Q: The target is a PqqD family protein from an unclassified Actinomadura, and the binder is a nanobody.

Target sequence: MTVYAPAGGVECNDLGEQMLLTTPSGKYLVLEGTAVVLWRLIDGSRTLDDLAAACGREYEGDPAQIRRDLAEVLDDWAGRGLVTAAA

Starting nanobody, numbered sequentially: QVQLVESGGSLVQPGGSLRLSCAASGRTLFLDTMGWFRQAPGKEREFVAAIRLSRGSTNYADSAKGRFTLSRDNTKNTVYLQMNSLKPDDTAVYYCAADLGYSGTVDENDFQYWGQGTQVTVSS

In silico complex, binder last:
Amino acid sequence: MTVYAPAGGVECNDLGEQMLLTTPSGKYLVLEGTAVVLWRLIDGSRTLDDLAAACGREYEGDPAQIRRDLAEVLDDWAGRGLVTAAA
Amino acid sequence: QVQLVESGGSLVQPGGSLRLSCAASGRTLFLDTMGWFRQAPGKEREFVAAIRLSRGSTNYADSAKGRFTLSRDNTKNTVYLQMNSLKPDDTAVYYCAADLGYSGTVDENDFQYWGQGTQVTVSS
Repeated sequence: MTVYAPAGGVECNDLGEQMLLTTPSGKYLVLEGTAVVLWRLIDGSRTLDDLAAACGREYEGDPAQIRRDLAEVLDDWAGRGLVTAAA
Repeated sequence: QVQLVESGGSLVQPGGSLRLSCAASGRTLFLDTMGWFRQAPGKEREFVAAIRLSRGSTNYADSAKGRFTLSRDNTKNTVYLQMNSLKPDDTAVYYCAADLGYSGTVDENDFQYWGQGTQVTVSS
């Protein structure tokens, strides 16, 4: 089973309503809204199903669509070097 | 995919008012910014107004300040642009735009999702 964790060397500055992520190469990303909630859940212990369940409790919508949205965001963040997927 | 549907574009006389609507549907879980751009014939597309959905804060182009008001309906992922004191120079196609809260962009012209546009014409 695949769990998600922050990629090595990513620094996080939690500003409350915003979050600043910085990669070791010095690139940065500002997270807002639901993305902040998702990042706080990524700690090396949660699968996609775990993340979808956590988000489904807070957000109305089709559970299958929520899972697809999360999968797409996690793929995007992995491509930016922000998260890793591990078995 | 986020789909944006604009409505409310019309022909109005100078000094008139018009309200534009934009509804977002689809992958809205991470939607954080919605706004309006416009493009007059022969001109580049220009920013009009945007709102941060998580914070409710708004930003307006100088040409819109004092005349246009951007608001939102939190329950439906819909934003409204109330346009008052309309002038012929406001004639343009108005586009709704939206971005997700993890895109990293702060560029007002670099939104990820766009509607088809709605025509606003201010003429006698």

A: Every structure here, like every gain, loss or tie, is computed rather than measured.

Q: The first step is p.Leu100Tyr/p.Gln112Ser, in the binder's CDR3, where neither original residue keeps a steady contact with the target. What happens?

A: The variant is predicted to bind better and becomes the working design. Tyr100 lies against the target's helical Glu72, Val73 and Asp76, while Ser112 hydrogen-bonds to Asp76. The pose shifts too: the binder's Thr28 gains a backbone hydrogen bond to target Asp69, and its Gly101 loses one to target Glu32. Putting idle positions to use probably helps, though neither mutation can be credited alone.

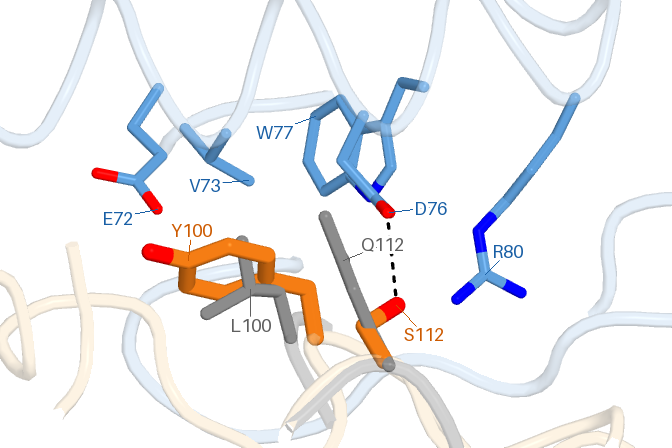
The p.Leu100Tyr/p.Gln112Ser sites near target Glu72, Val73 and Asp76, with the old binder laid onto the new pose, old side chains gray, new ones orange and target residues blue. These views use one predicted model apiece and draw its polar contacts as dashes; the description keeps to bonds found in a majority of the models.

Q: The binder's Gly101 now only grazes the target strand at Leu29, Val30 and Leu31. What does p.Gly101Tyr do?

A: Predicted binding is weaker, so glycine stays. The tyrosine rests on target Leu29 and Arg80 and hydrogen-bonds to the latter, but the binder's Thr28 loses its backbone bond to target Asp69. Accommodating so large a ring may disturb the fit elsewhere.

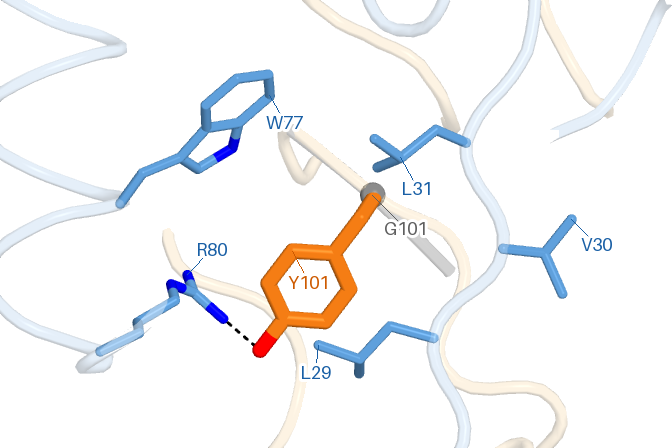
The p.Gly101Tyr site with target Leu29, Val30, Leu31, Trp77 and Arg80.

Q: What about p.Asp110Asn, at a CDR3 residue that just brushes the target's Arg80?

A: Predicted binding is essentially unchanged, and the mutation is not kept. Asparagine brushes Arg80 in the same way, suggesting that the charge here contributes little.

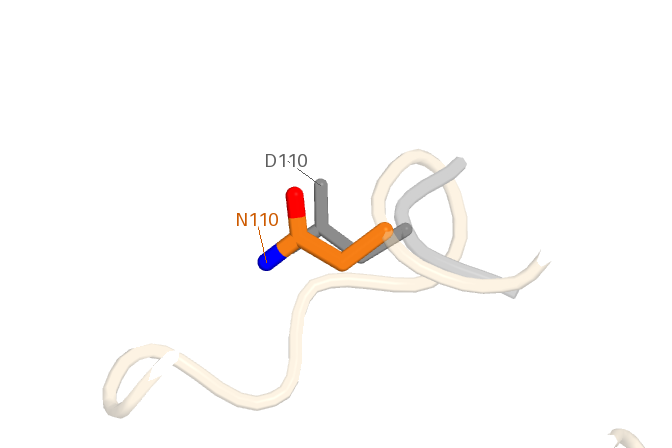
The p.Asp110Asn site, with no target residue near enough to draw.

Q: The binder's Asp99 forms a salt bridge with target Arg80 but also sits near the like-charged Asp76. How does p.Asp99Lys fare?

A: It is expected to hurt badly and is dropped. The variant has no reliable pose from which to read contacts. Lysine might suit Asp76, but it trades the salt bridge for a positive charge near Arg80, which is the likely problem.

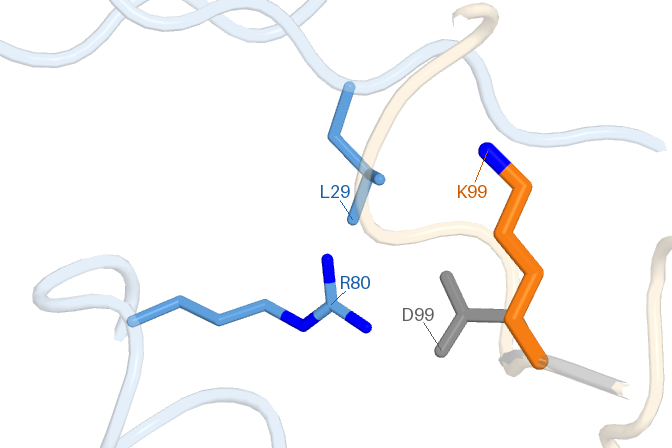
The p.Asp99Lys variant laid onto the earlier design's pose, with target Leu29 and Arg80.

Q: In CDR1, the binder's Leu29 nestles against target Tyr59, Ile66 and Asp69, with backbone hydrogen bonds to Thr34 and Asp69. What follows from p.Leu29Ser?

A: The variant is predicted to bind far worse, and leucine stays. No convincing complex emerges. Serine could make the same backbone bonds, so the leucine side chain's fit against this partly hydrophobic patch probably matters.

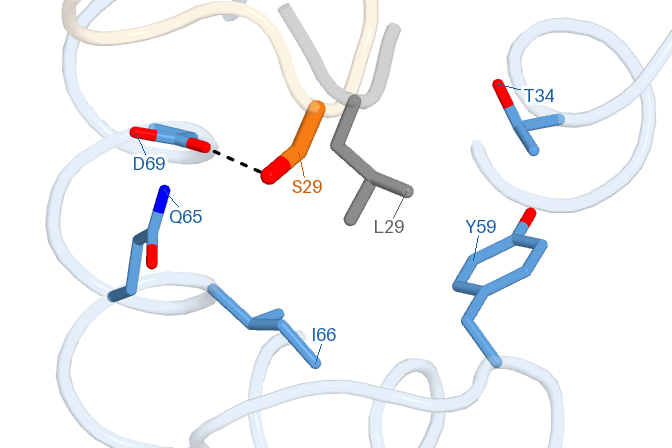
The p.Leu29Ser site with target Thr34, Tyr59, Ile66 and Asp69.

Q: The binder's Arg27 lies along target Arg68, Asp69 and Glu72, forming a salt bridge with Glu72 while close to Arg68's positive charge. And p.Arg27Thr?

A: It is expected to help, and it joins the working design. Threonine touches the same stretch of helix without the salt bridge. Relief from repulsion by Arg68 plausibly outweighs that loss, since an exposed salt bridge is often worth little.

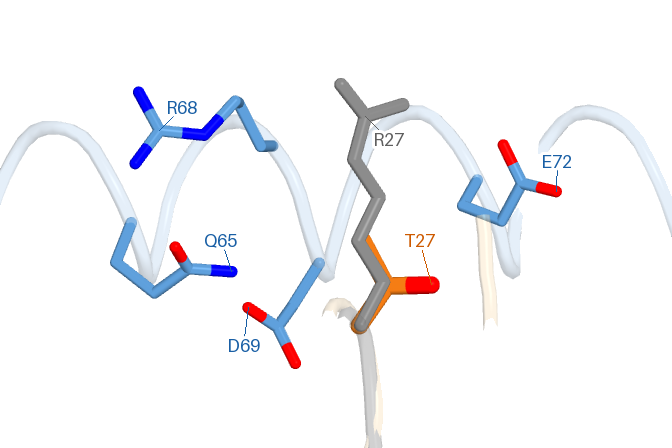
The p.Arg27Thr site with target Arg68, Asp69 and Glu72.

Q: Next comes p.Thr27Tyr/p.Ser103Asn. Thr27 has the contacts just described, and the binder's Ser103 skims target Tyr28 and Leu29. What is the result?

A: Predicted binding is weaker, and neither is kept. Tyr27 touches the same residues as threonine, and Asn103 adds packing and a backbone hydrogen bond with target Tyr28. However, the binder's Thr28 loses its backbone bond to target Asp69. A bulky neighbor might unsettle it, but the two mutations cannot be separated.

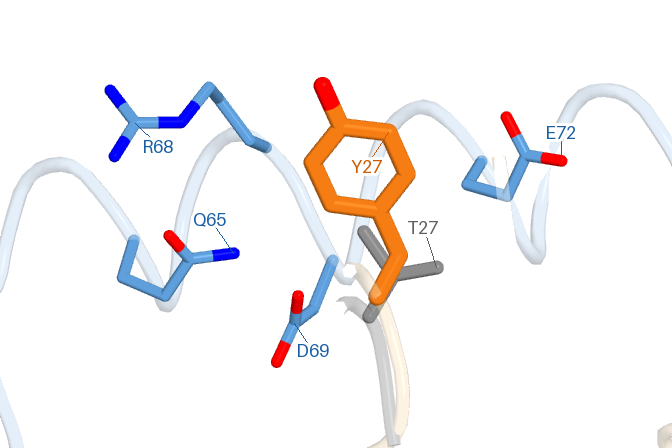
The p.Thr27Tyr site with target Gln65, Arg68, Asp69 and Glu72.

Q: What about p.Leu29Met/p.Ser54Met? The binder's Leu29 still meets target Thr34, Tyr59 and Asp69, and Ser54 in CDR2 rests against target Glu32.

A: The pair is expected to hurt greatly and is discarded. Its placement on the target is uncertain. Methionine is hydrophobic but lacks leucine's branched shape, which may matter at position 29, although the larger residue at 54 could equally be responsible.

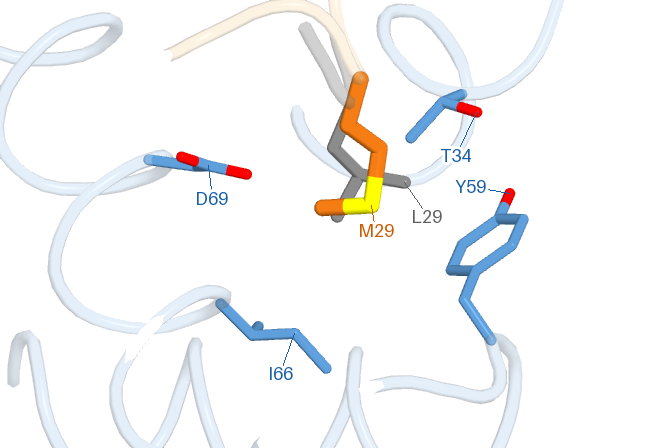
The p.Leu29Met site with target Thr34, Tyr59, Ile66 and Asp69.

Q: Returning to the binder's Gly101, in faint contact with the target strand, what does p.Gly101Asp do?

A: This variant is predicted to bind much worse, so glycine again stays. There is no trustworthy pose. Although target Arg80 is nearby, a carboxylate may be poorly tolerated beside the hydrophobic Leu29 and Leu31 and the acidic Asp76 of the target.

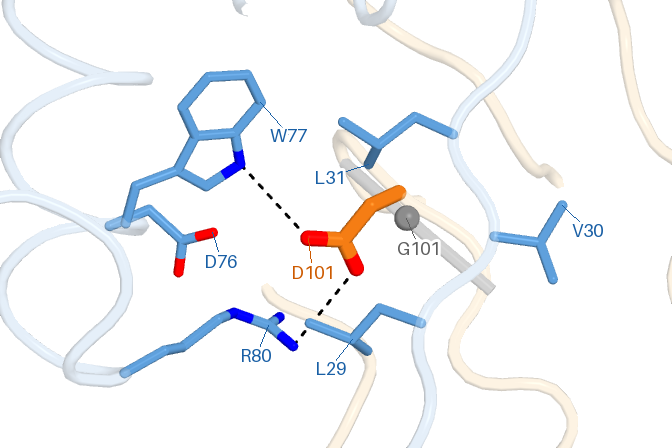
The p.Gly101Asp site with target Leu29, Leu31, Asp76, Trp77 and Arg80.

Q: The binder's Phe30 sits among target Thr34, Leu38, Asp69, Leu70 and Val73, and its Tyr100 covers Glu72, Val73 and Asp76. How does p.Phe30Trp/p.Tyr100Phe turn out?

A: Predicted binding is far weaker, and both are dropped. Trp30 reaches target Cys55 and hydrogen-bonds to the Thr34 backbone, but the binder's Thr28 and Leu29 lose their backbone bonds to target Asp69. Phe100 no longer touches Glu72. The larger ring may wedge CDR1 out of position, though the missing tyrosine hydroxyl could also contribute.

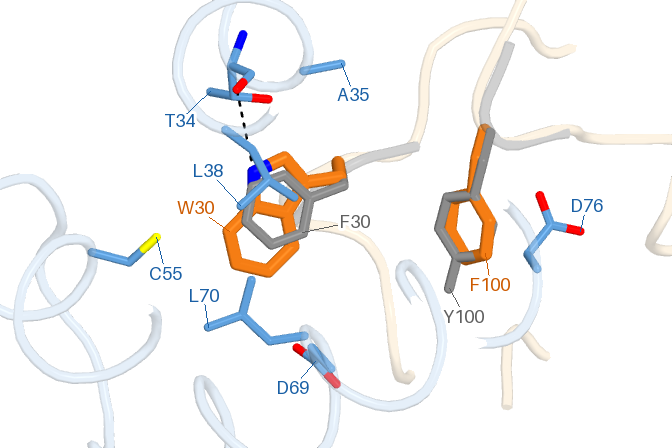
The p.Phe30Trp/p.Tyr100Phe sites with target Thr34, Leu38, Cys55, Leu70 and Asp76.

Q: In CDR2, the binder's Arg55 forms a salt bridge with target Glu17 and leans on Glu32, while its Asp110 remains at the fringe of Arg80. What about p.Arg55Lys/p.Asp110Ser?

A: The variant is predicted to bind about as well, and the working design stands. Lysine preserves the bridge to Glu17, Ser110 makes no lasting contact, and the binder's Arg52 loses a hydrogen bond to the target's Val30 backbone. Keeping the charge at 55 and altering a peripheral residue apparently changes little.

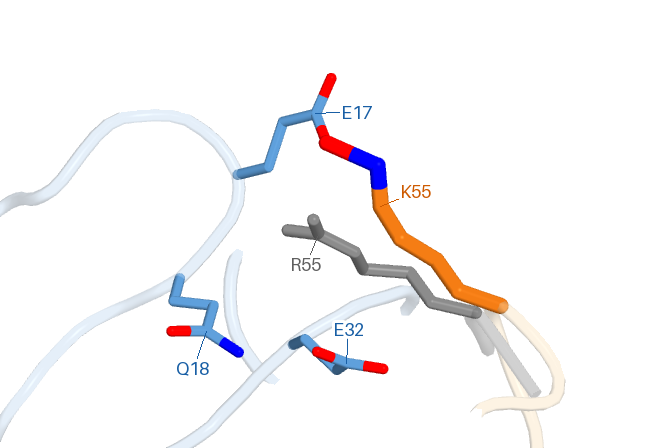
The p.Arg55Lys site with target Glu17, Gln18 and Glu32.

Q: And p.Arg55Tyr/p.Ser103Gly, replacing that same arginine and the serine that skims target Tyr28 and Leu29?

A: It is expected to make little difference and is not adopted. Tyr55 lies against target Glu17 and Glu32, and Gly103 stays as marginal as serine. The salt bridge seems dispensable, perhaps because the ring's packing compensates.

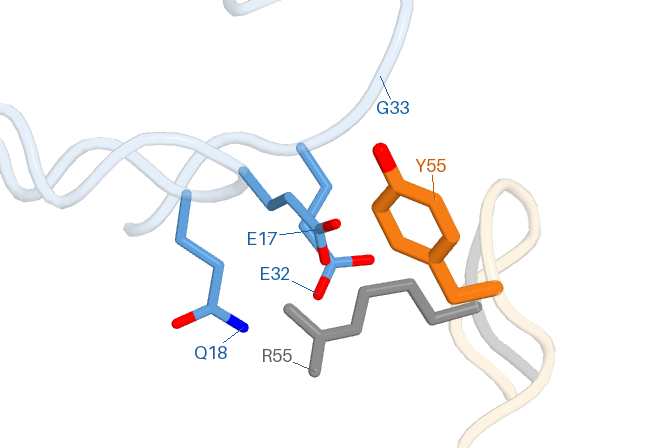
The p.Arg55Tyr site with target Glu17, Gln18, Glu32 and Gly33.

Q: What does p.Arg55Asn do alone, again starting from arginine's contacts with target Glu17 and Glu32?

A: It is predicted to bind worse, so arginine stays. Asn55 and the binder's Ser54 both hydrogen-bond to Glu32, but contact with Glu17 is gone. That loss may contribute, though these contacts do not fully explain the result.

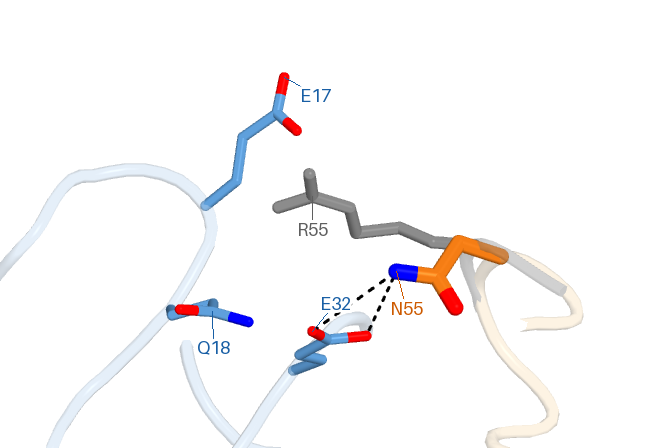
The p.Arg55Asn site with target Glu17, Gln18 and Glu32.

Q: Then comes p.Arg55Asn/p.Tyr100Gln, which also replaces the ring lying on target Glu72, Val73 and Asp76. What happens?

A: Predicted binding is much weaker, and the pair is rejected. It yields no dependable pose. Since p.Arg55Asn alone costs less, the extra damage points to position 100, where flexible, polar glutamine probably cannot cover Val73 as a ring does.

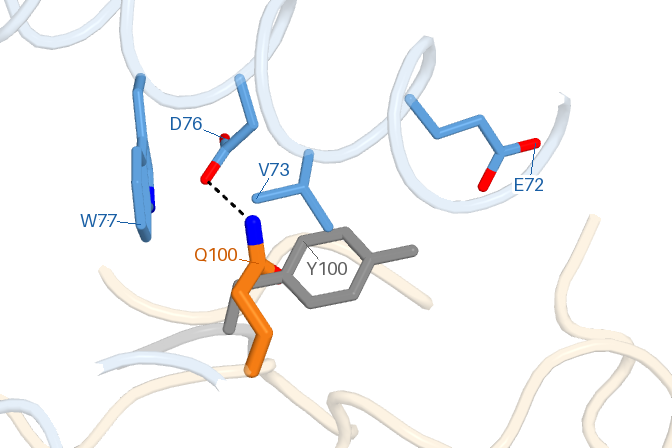
The p.Tyr100Gln site with target Glu72, Val73, Asp76 and Trp77.

Q: What about p.Tyr100Pro/p.Tyr102Ser? The binder's Tyr100 lies on that helix, and its Tyr102 makes a backbone-to-backbone hydrogen bond with target Val30.

A: Together they are expected to hurt severely, and both tyrosines stay. The binding arrangement is unresolved. Proline removes the aromatic surface and restricts the backbone, which could also misalign position 102, but serine's share is unknown.

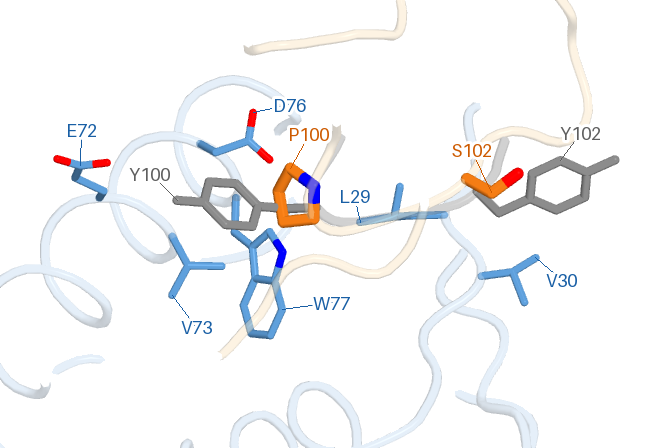
The p.Tyr100Pro/p.Tyr102Ser sites with target Val30, Glu72, Val73 and Asp76.

Q: Besides Tyr102's backbone bond to target Val30, the binder's CDR3 offers a hydrogen bond from Tyr113 to target Glu72. How does p.Tyr102Arg/p.Tyr113Arg fare?

A: The variant is predicted to bind worse and is set aside. Arg102 keeps the backbone bond, and Arg113 forms a salt bridge with Glu72, so the contacts offer no clear explanation. The tyrosines might help hold the loop in shape.

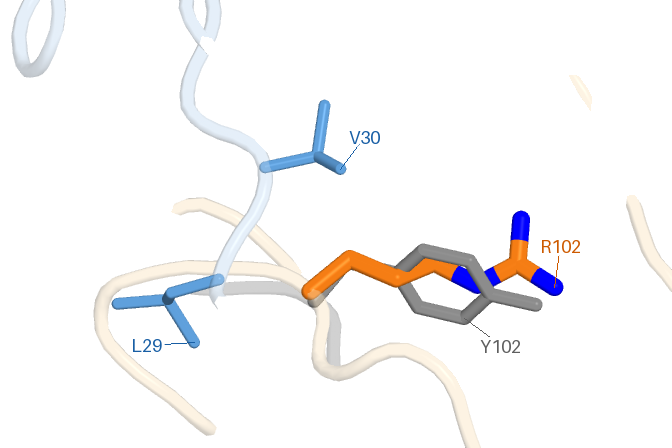
The p.Tyr102Arg site with target Leu29 and Val30.

Q: What does p.Phe30Leu do to the binder residue lodged among target Thr34, Leu38, Asp69, Leu70 and Val73?

A: Predicted binding is far weaker, and phenylalanine stays. No pose can be assigned with confidence. Leucine is hydrophobic too, so this pocket between helices probably needs the size and flat shape of the phenyl ring.

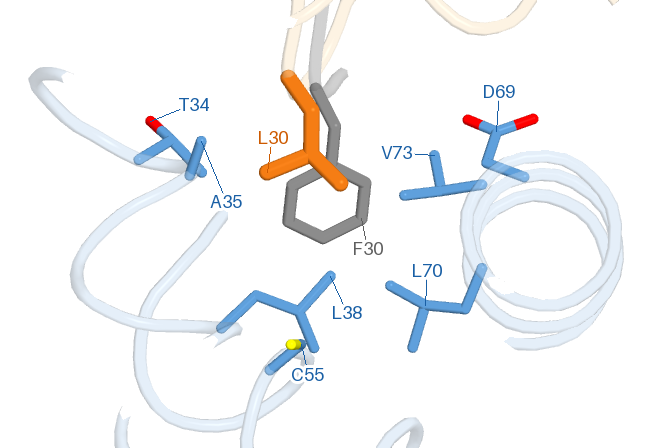
The p.Phe30Leu site with target Thr34, Leu38, Leu70 and Val73.

Q: The binder's Thr28 hydrogen-bonds to target Asp69 through its backbone. What about p.Thr28Tyr?

A: Predicted binding stays about level, and threonine is retained. The bond survives, as a backbone interaction can. The binder's Leu29 gives up target Thr34 and Tyr59 and picks up Gln65, while its Ser54 and Ser103 gain hydrogen bonds, so the changes may roughly cancel.

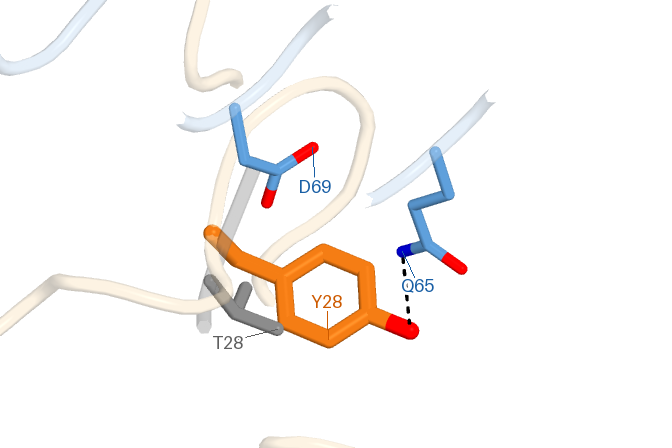
The p.Thr28Tyr site with target Gln65 and Asp69.

Q: What comes of p.Arg55Ser/p.Gly101Val? The binder's Arg55 still meets target Glu17 and Glu32, and its Gly101 hardly touches the target strand.

A: The variant is predicted to bind better and becomes the working design. Ser55 hydrogen-bonds to Glu32, including through the backbone, and Val101 rests against target Arg80. The Glu17 bridge is lost, as are hydrogen bonds from the binder's Asp32 to target Glu32 and from Ser112 to target Asp76. Valine may fill space without tyrosine's bulk or aspartate's charge, but neither mutation is tested alone.

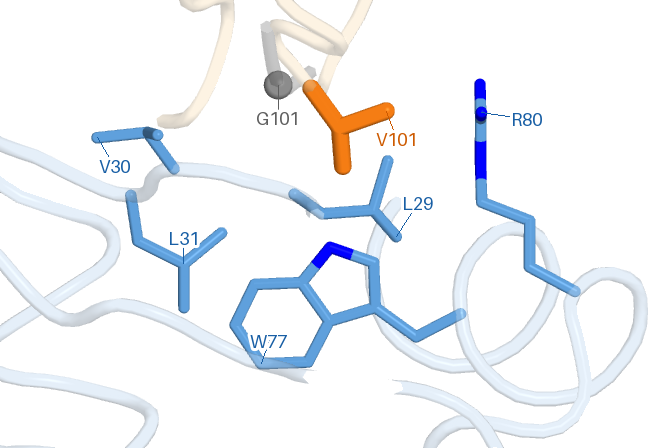
The p.Gly101Val site with target Leu29, Val30, Leu31, Trp77 and Arg80.

Q: Which design is best overall?

A: That last one, which carries p.Arg27Thr/p.Arg55Ser/p.Leu100Tyr/p.Gly101Val/p.Gln112Ser. It is predicted to bind far better than the starting nanobody, with a confidently modelled interface.

Its sequence is: QVQLVESGGSLVQPGGSLRLSCAASGTTLFLDTMGWFRQAPGKEREFVAAIRLSSGSTNYADSAKGRFTLSRDNTKNTVYLQMNSLKPDDTAVYYCAADYVYSGTVDENDFSYWGQGTQVTVSS

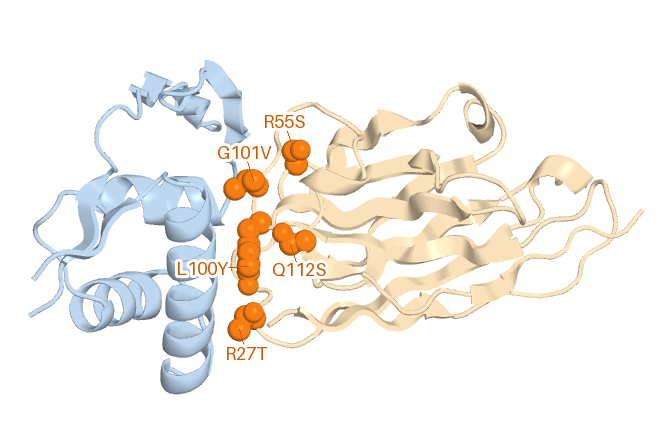
The whole final complex, with the target pale blue, the binder pale orange and side chains that differ from the start as orange spheres.

Q: What does this target want from a binder?

A: The predictions favor a closely fitted hydrophobic pair in CDR1: Phe30 in the pocket around target Leu38, Leu70 and Val73, and Leu29 against target Tyr59 and Ile66, with backbone bonds to Thr34 and Asp69. They also favor a small, neutral residue at binder position 27, beside target Arg68.

In CDR3, they favor Asp99 paired with target Arg80, Tyr100 across the helix at Val73, and perhaps a compact hydrophobic residue at 101. The binder's Tyr102 backbone pairs with target Val30, and its Tyr113 hydrogen-bonds to target Glu72. In CDR2, Arg52 and Ser55 engage target Glu32. Binder positions 28 and 110 look tolerant, and 55 can do without a charge, although asparagine fares poorly there.

The changes to avoid are resizing the binder's Leu29 or Phe30, reversing the charge at 99, removing the ring at 100, and placing a bulky or acidic residue at 101. Added contacts alone are a poor guide, since several variants gain them while losing CDR1 backbone bonds to target Asp69 and are predicted to bind worse.